How can a small helical protein grip a surface that mixes positive charge, hydrophobic side chains and glycine-rich loop backbone? Each kind of surface calls for different chemistry, and a binder has to reach them from a single fold. The target is the small subunit of the dioxygenase in an aniline dioxygenase from Actinomycetes, and the binder is a 64-residue minibinder. All structures and binding effects here are model predictions and should not be taken as experimental results.

Target sequence: MTVDAASEHSRTRPTPRPLPDPEILAFLYLEARLADEGRYSEWESLWADDDDTVEYRVPMHPDDDPRTTLAYINDNRRRIKSRVAQLNTGNRHSQTPPSVMRRIVSNSEVVAEDADTVTVESNFALFEYRIRQRFWAGRVIHTIRRSADGLRLIRKVVHLVDAGGPVETLAFLI

Starting binder sequence: MSKKLKLFIVNKQIKEVKEKAKIVLIYLDENKEKISDATFIFAQEFFMQQLYILFLKKQEIEQE

The predicted pose of the binder on its target:
Amino acid sequence: MTVDAASEHSRTRPTPRPLPDPEILAFLYLEARLADEGRYSEWESLWADDDDTVEYRVPMHPDDDPRTTLAYINDNRRRIKSRVAQLNTGNRHSQTPPSVMRRIVSNSEVVAEDADTVTVESNFALFEYRIRQRFWAGRVIHTIRRSADGLRLIRKVVHLVDAGGPVETLAFLI
Amino acid sequence: MSKKLKLFIVNKQIKEVKEKAKIVLIYLDENKEKISDATFIFAQEFFMQQLYILFLKKQEIEQE
Repeated sequence: MTVDAASEHSRTRPTPRPLPDPEILAFLYLEARLADEGRYSEWESLWADDDDTVEYRVPMHPDDDPRTTLAYINDNRRRIKSRVAQLNTGNRHSQTPPSVMRRIVSNSEVVAEDADTVTVESNFALFEYRIRQRFWAGRVIHTIRRSADGLRLIRKVVHLVDAGGPVETLAFLI
Repeated sequence: MSKKLKLFIVNKQIKEVKEKAKIVLIYLDENKEKISDATFIFAQEFFMQQLYILFLKKQEIEQE
């Protein structure tokens, strides 16, 4: 019955990961649409209210320790509230003029699931115009909690393809 | 000044900004009962802007 990990790794070819359920995909698309359209208060309402669990993070490197390493975004629930409040002022230097943007979220795969949460990895491509056309792309990880009153976002981690290089200050929700 | 020396200097500057940012941001997080979340976000963005400028400089040197 027991097969060591090295033997299992050497025998297996990659298999497709499951697709998310349609309700999970719809939630991912809602999150993206609200961010793209600058509907920041509605975007905030998607998050669970639990400060100890919630994480919105854009690391410089995929393996960075969130406790000890500088990131482009590293928010608990309280900082998400403050970030949304700041974005809603429209007065930050990087928000003038405002960005016009649309993103595509695709190639979504379920990478973990338990009784009340699902974790999905997706690719994204974002087309932004502010003064000039800019392009953003990467891999995004969402952890979503299923509860009696609906879906709640508990974790969003964005790995930019150009992270660790010259990345401009984010004046929107990536 | 040589490309190699220019890269050494800019990499040192990047490291110094990251180390300073870490000290400041840990302090702000440890004192979050007294210091607002808006202050943390401002400080984080300040340091990220400094790094952005240095990474642009590094990219220019690499292309010489």

Each step mutates the binder and compares the result with the reference, the best design so far.

Problem. The binder's Met48, in helix 2, rests against the target's Met60, Leu70 and Tyr72. What does M48T do?

Solution. Predicted binding is improved, and this design becomes the reference. Thr48 touches the same three residues. Binder Gln44 now packs against target Ala71 and Ile73, and binder Phe47 against Leu70, while binder Lys18 and Phe55 lose Met60. A shorter, branched side chain may let the helix settle more comfortably on this patch.

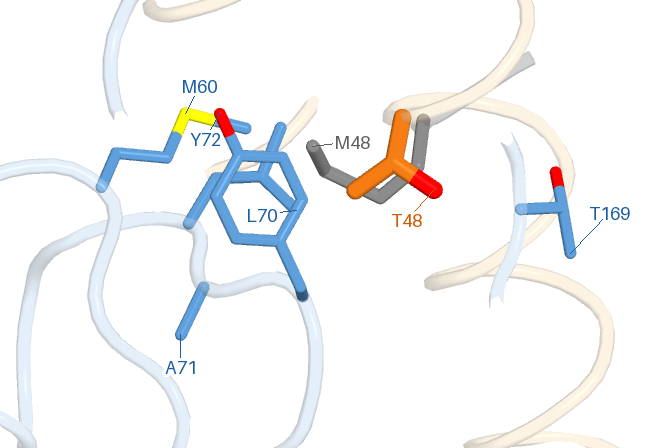
M48T beside target Met60, Leu70 and Tyr72, with the old side chain gray, the new one orange and target residues blue. Here and below, any dashes link polar atoms that lie close in one sampled model; the text counts only contacts that most of the models share.

Problem. Further along helix 2, binder Phe55 lies on the target loop of Gly164, Gly165 and Pro166. How does F55K fare?

Solution. The mutant is a better predicted binder, so the reference now carries M48T+F55K. Lys55 keeps all three contacts and adds a hydrogen bond to the backbone of Gly164. Glycine leaves the backbone accessible, and lysine probably suits it by laying its carbon chain along the loop while offering a donor that phenylalanine lacks.

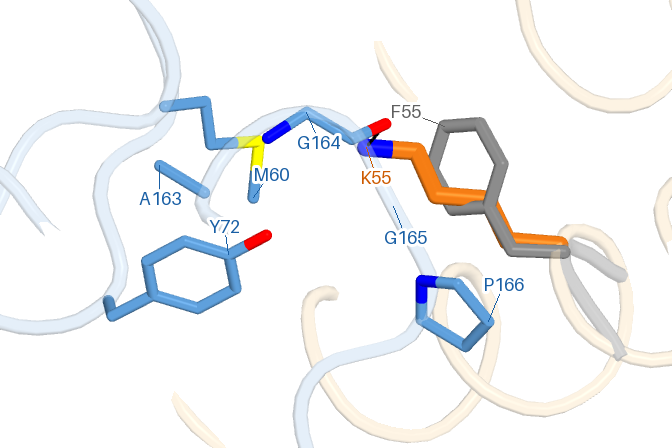
F55K with target Gly164, Gly165 and Pro166.

Problem. Binder Asp29, in helix 1, forms a salt bridge with target Arg79. What follows from D29S?

Solution. Predicted binding is unchanged, and the reference keeps Asp29. Ser29 hydrogen bonds to the same arginine, which suggests that a neutral polar partner is enough here.

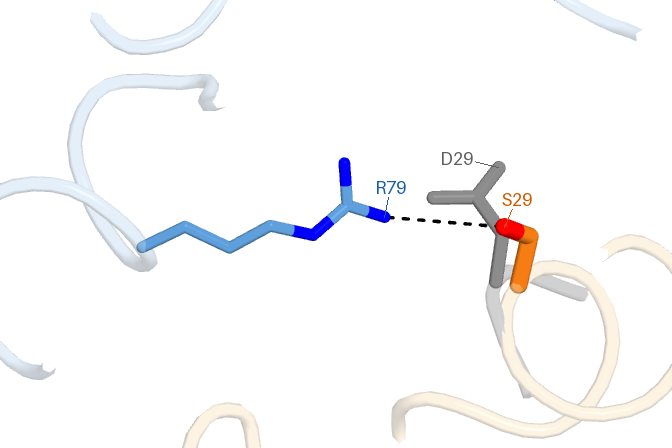
D29S with target Arg79.

Problem. Binder Leu25, also in helix 1, only grazes target Leu70. What is the effect of L25I?

Solution. The two designs are about level in predicted binding, so Leu25 stays. Ile25 does pack against Leu70, but binder Ala38 loses its backbone hydrogen bond to target Ser82, and binder Ile41 loses Arg79. The gain and losses may cancel.

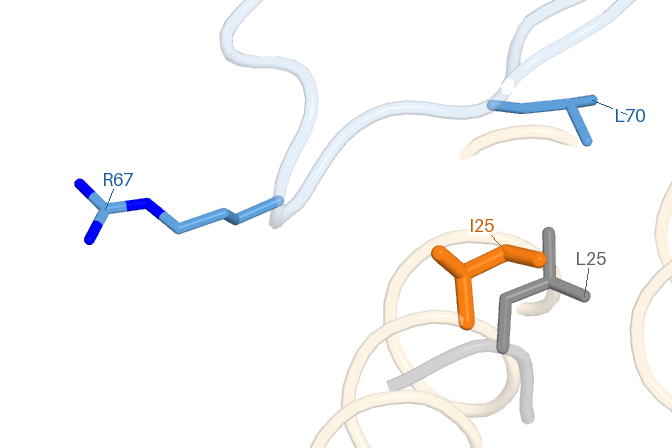
L25I with target Arg67 and Leu70.

Problem. Binder Lys32, in helix 1, meets target Arg78 through a backbone hydrogen bond. How does K32Y compare?

Solution. Predicted binding holds steady, and the mutation is set aside. Tyr32 packs against Arg78 in place of the hydrogen bond, and binder Asp29 gains a salt bridge to that arginine. Binder Ala38 and Ile41 reach target Gln86, while Ile41 leaves Arg79. This region seems to allow several comparable arrangements.

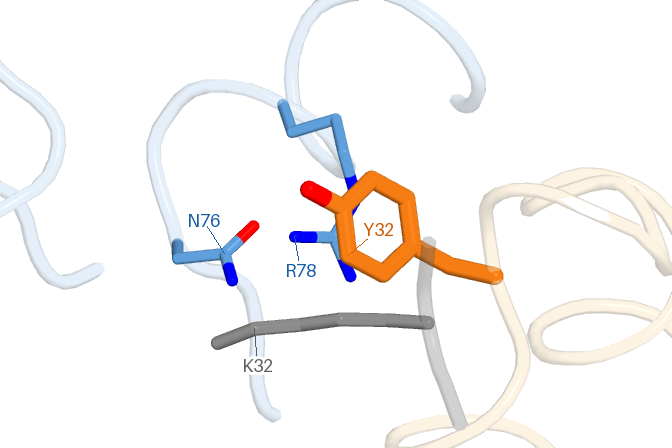
K32Y with target Asn76 and Arg78.

Problem. Binder Tyr52, in helix 2, covers the target loop residues Pro166, Val167 and Glu168. What happens with Y52M?

Solution. It is neither a better nor a poorer predicted binder, and Tyr52 remains. Met52 covers the same three residues, so an aromatic ring appears dispensable. Elsewhere, binder Glu33 gains a salt bridge with target Arg78, and binder Gln49 loses its hydrogen bond to Thr169.

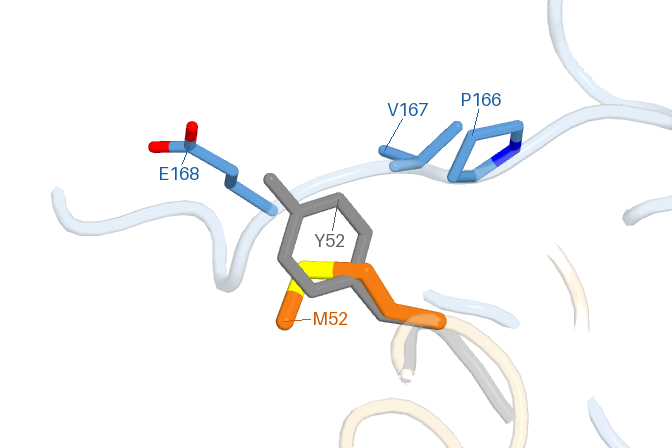
Y52M with target Pro166, Val167 and Glu168.

Problem. Binder Ala38, in helix 2, makes a backbone hydrogen bond with Ser82 in a target helix. What does A38L bring?

Solution. There is no clear change in predicted binding, and the reference stands. Leu38 packs against Ser82 without the hydrogen bond, and binder Phe42 reaches target Gln86. Hydrophobic bulk may earn little against such polar residues.

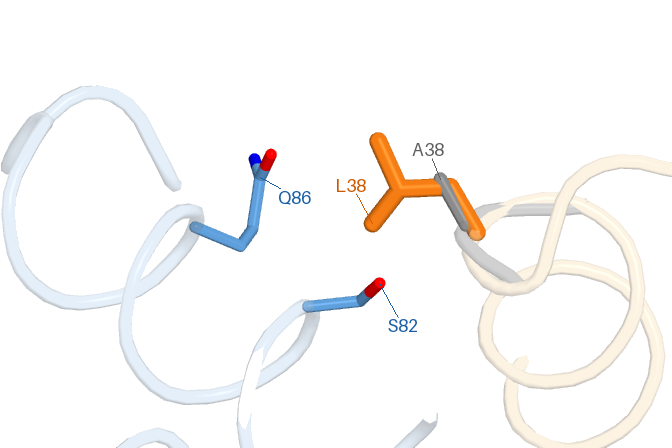
A38L with target Ser82 and Gln86.

Problem. Binder Lys55 lies along target Gly164, Gly165 and Pro166 and hydrogen bonds to the Gly164 backbone. What is the result of K55I?

Solution. Predicted binding is reduced, so Lys55 is retained. Ile55 still touches Gly165 and Pro166 but loses Gly164 entirely. Like phenylalanine, isoleucine has no side-chain donor, which supports the inference that lysine's advantage comes from its bond to the backbone.

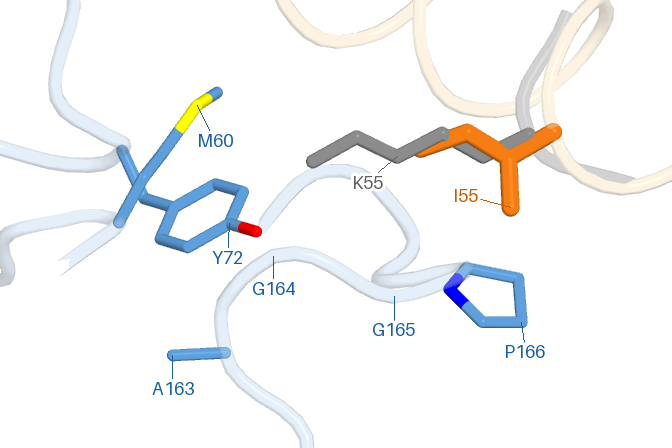
K55I with target Gly164, Gly165 and Pro166.

Problem. Binder Ala38 has its backbone bond to target Ser82 in the reference. How does the branched side chain of A38V fare?

Solution. Predicted binding is essentially unchanged, and alanine stays. Val38 trades the Ser82 bond for packing on Gln86, which binder Phe42 also touches, and binder Glu33 pairs with target Arg78. As with leucine, the contacts seem to be redistributed without net benefit.

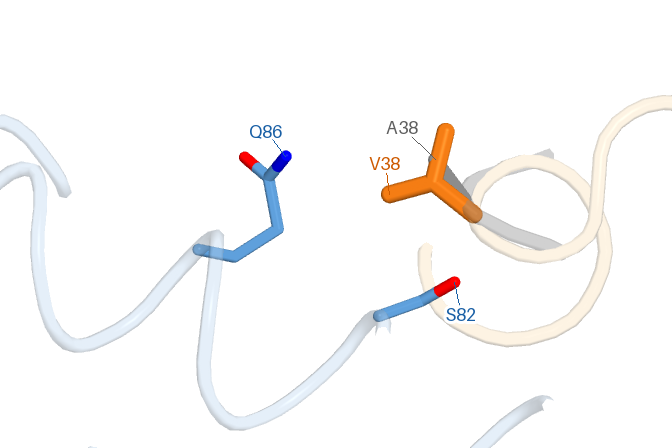
A38V with target Ser82 and Gln86.

Problem. Binder Leu56, late in helix 2, leans on target Pro166. What does L56A do?

Solution. The mutant is a comparable predicted binder and is not carried forward. Ala56 hardly reaches Pro166, while a salt bridge appears between binder Glu33 and target Arg78. Either the leucine contact matters little or the distant bridge compensates.

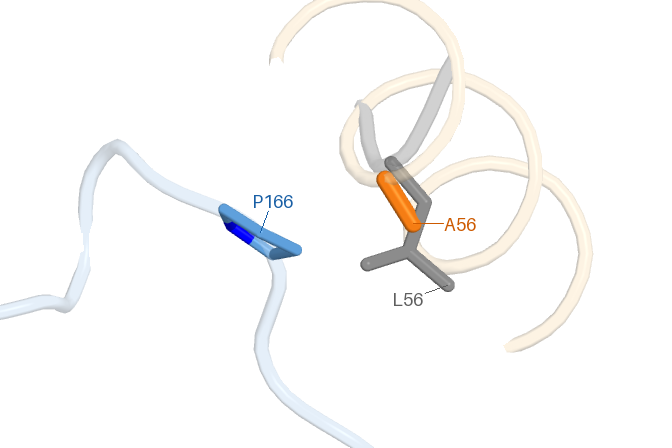
L56A with target Pro166.

Problem. With binder Leu56 still against target Pro166, what comes of the polar substitution L56T?

Solution. Once more predicted binding is unchanged, leaving the reference as it is. Thr56 only brushes the proline, and this time nothing is gained elsewhere. That points to a minor role for the leucine contact.

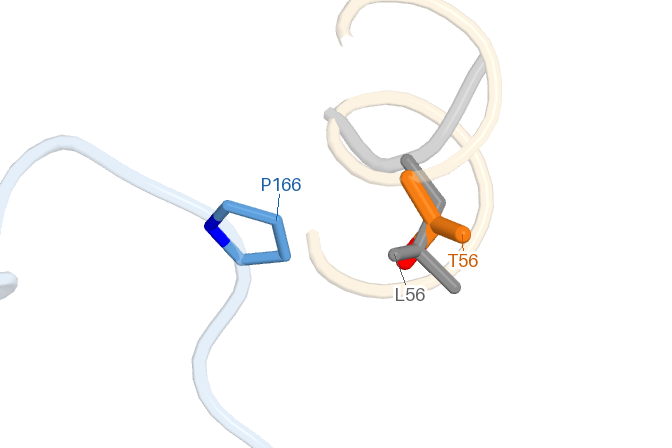
L56T with target Pro166.

Problem. Binder Gln44, in the middle of helix 2, packs against target Ala71 and Ile73, where a loop runs into a strand. How does Q44H compare?

Solution. This is a poorer predicted binder, and Gln44 is kept. His44 touches Leu70 and Asn74 instead. In helix 1, binder Asp29 loses its salt bridge to target Arg79, and Lys32 its backbone bond to Arg78. The rigid ring may fit badly against the strand and shift the binder enough to loosen those distant contacts.

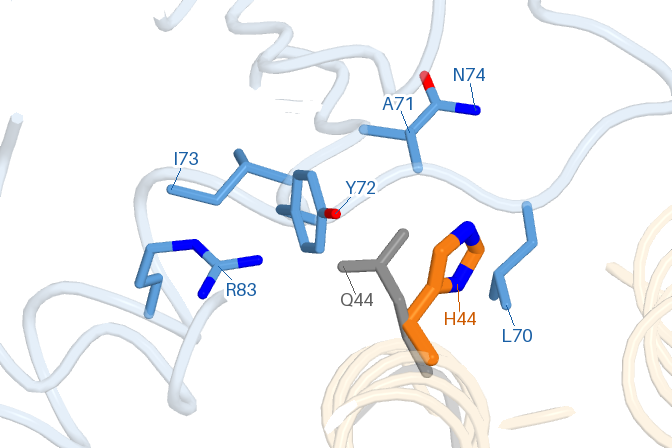
Q44H with target Leu70, Ala71, Ile73 and Asn74.

Problem. Binder Tyr52 spans target Pro166, Val167 and Glu168. What is the effect of Y52L?

Solution. Predicted binding stays about where it was, so the tyrosine stays too. Leu52 keeps all three contacts, although binder Glu45 no longer packs on target Thr169. Together with methionine, this suggests that several sizeable hydrophobic side chains can cover the loop.

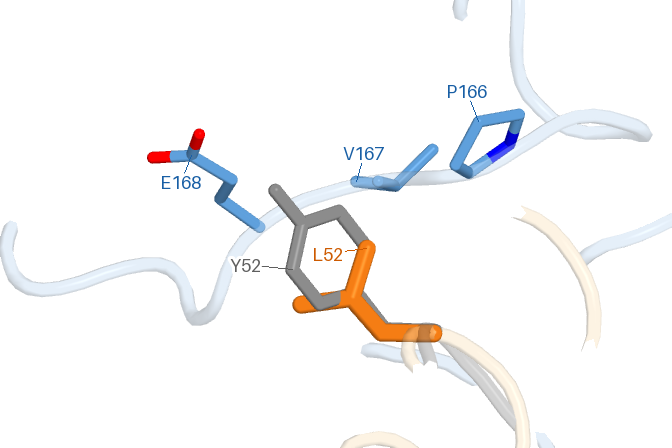
Y52L with target Pro166, Val167 and Glu168.

Problem. Binder Gln44 sits against target Ala71 and Ile73. What happens with Q44L?

Solution. The change leaves predicted binding about the same and is not adopted. Leu44 packs on Ala71 and Tyr72, and the helix 1 contacts survive. Glutamine's amide therefore seems unnecessary. Leucine and glutamine both keep Ala71 whereas histidine does not, so shape may matter more than polarity.

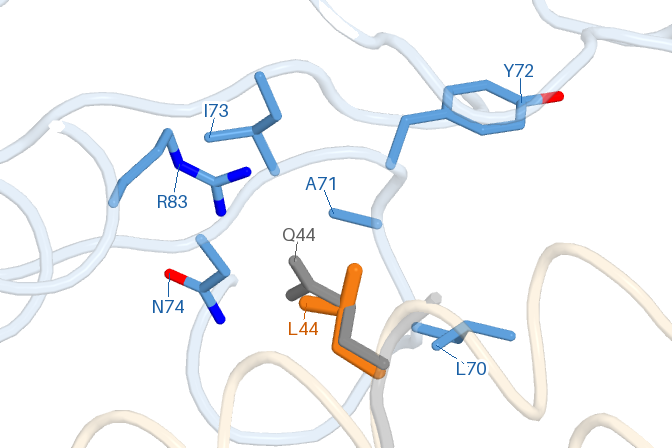
Q44L with target Ala71, Tyr72 and Ile73.

Problem. In the current reference, binder Thr48 contacts target Leu70 and Tyr72. What does T48I do?

Solution. Predicted binding is unchanged, and threonine remains. Ile48 holds both contacts, though three binder–target pairs disappear: Ile41 with Arg79, Gln44 with Ile73, and the hydrogen bond of Gln49 with Thr169. The contacts do not explain why these losses cost so little. Isoleucine and threonine both branch next to the backbone, so their shared compact shape may count for more than the hydroxyl.

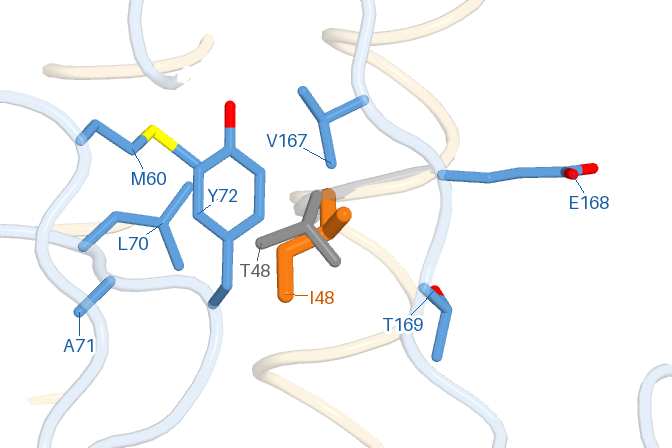
T48I with target Leu70, Tyr72 and Thr169.

Problem. Binder Leu56 rests on target Pro166. How does its isomer fare in L56I?

Solution. The result is an equivalent predicted binder, and the reference is retained. Ile56 preserves the proline contact. Since keeping it and nearly removing it give similar outcomes, this position appears permissive.

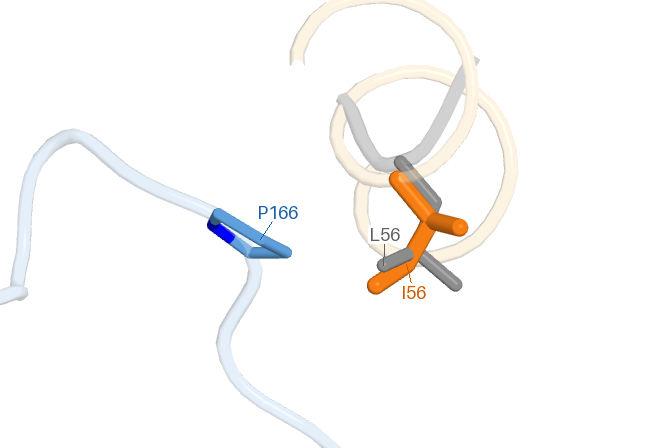
L56I with target Pro166.

Problem. Binder Phe40, in helix 2, packs against target Arg79. What follows from F40Y?

Solution. Predicted binding shows no real change, so Phe40 stays. Tyr40 lies against the same arginine, and its hydroxyl forms no new bond to the target. The ring common to both probably supplies the contact.

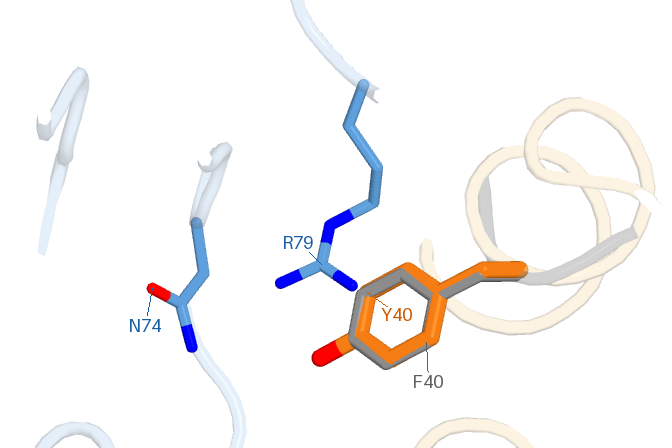
F40Y with target Asn74 and Arg79.

The best design overall is M48T+F55K, a better predicted binder than the starting design, with an interface that is modelled confidently.

Final binder sequence: MSKKLKLFIVNKQIKEVKEKAKIVLIYLDENKEKISDATFIFAQEFFTQQLYILKLKKQEIEQE

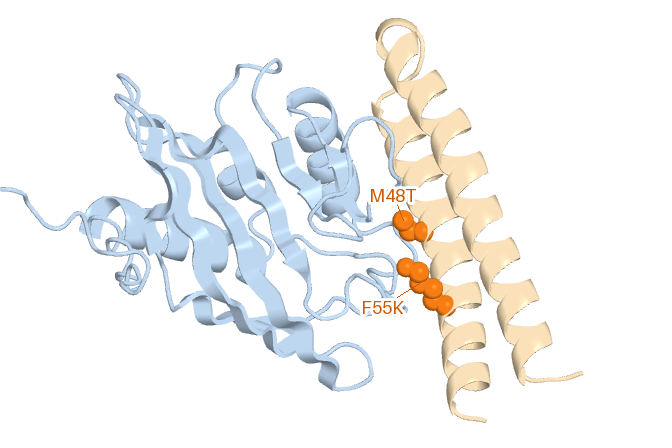
The whole final complex, with the target pale blue, the binder pale orange and the side chains changed by M48T+F55K as orange spheres.

For this target, the predictions favor a binder whose second helix carries most of the interface. Against the target's Leu70 and Tyr72, they prefer a compact, branched residue at binder position 48, threonine or isoleucine, to the original methionine. At position 55 they favor lysine, which can lie along the glycine loop and donate a hydrogen bond to its backbone. Position 44 accepts glutamine or leucine against target Ala71, and position 52 accepts tyrosine, methionine or leucine over Pro166 to Glu168.

The target's arginines are met by acidic binder residues: Asp29 pairs with Arg79, Asp37 with Arg78, and Glu45 with Arg83 and Arg92. Of these only Asp29 is varied, and serine does about as well, so the need for the other charges is untested. Either phenylalanine or tyrosine serves at position 40, and positions 25, 32, 38 and 56 tolerate the substitutions tried without predicted gain. The choices the predictions disfavor are methionine at 48, histidine at 44, and a purely hydrophobic side chain such as phenylalanine or isoleucine at 55.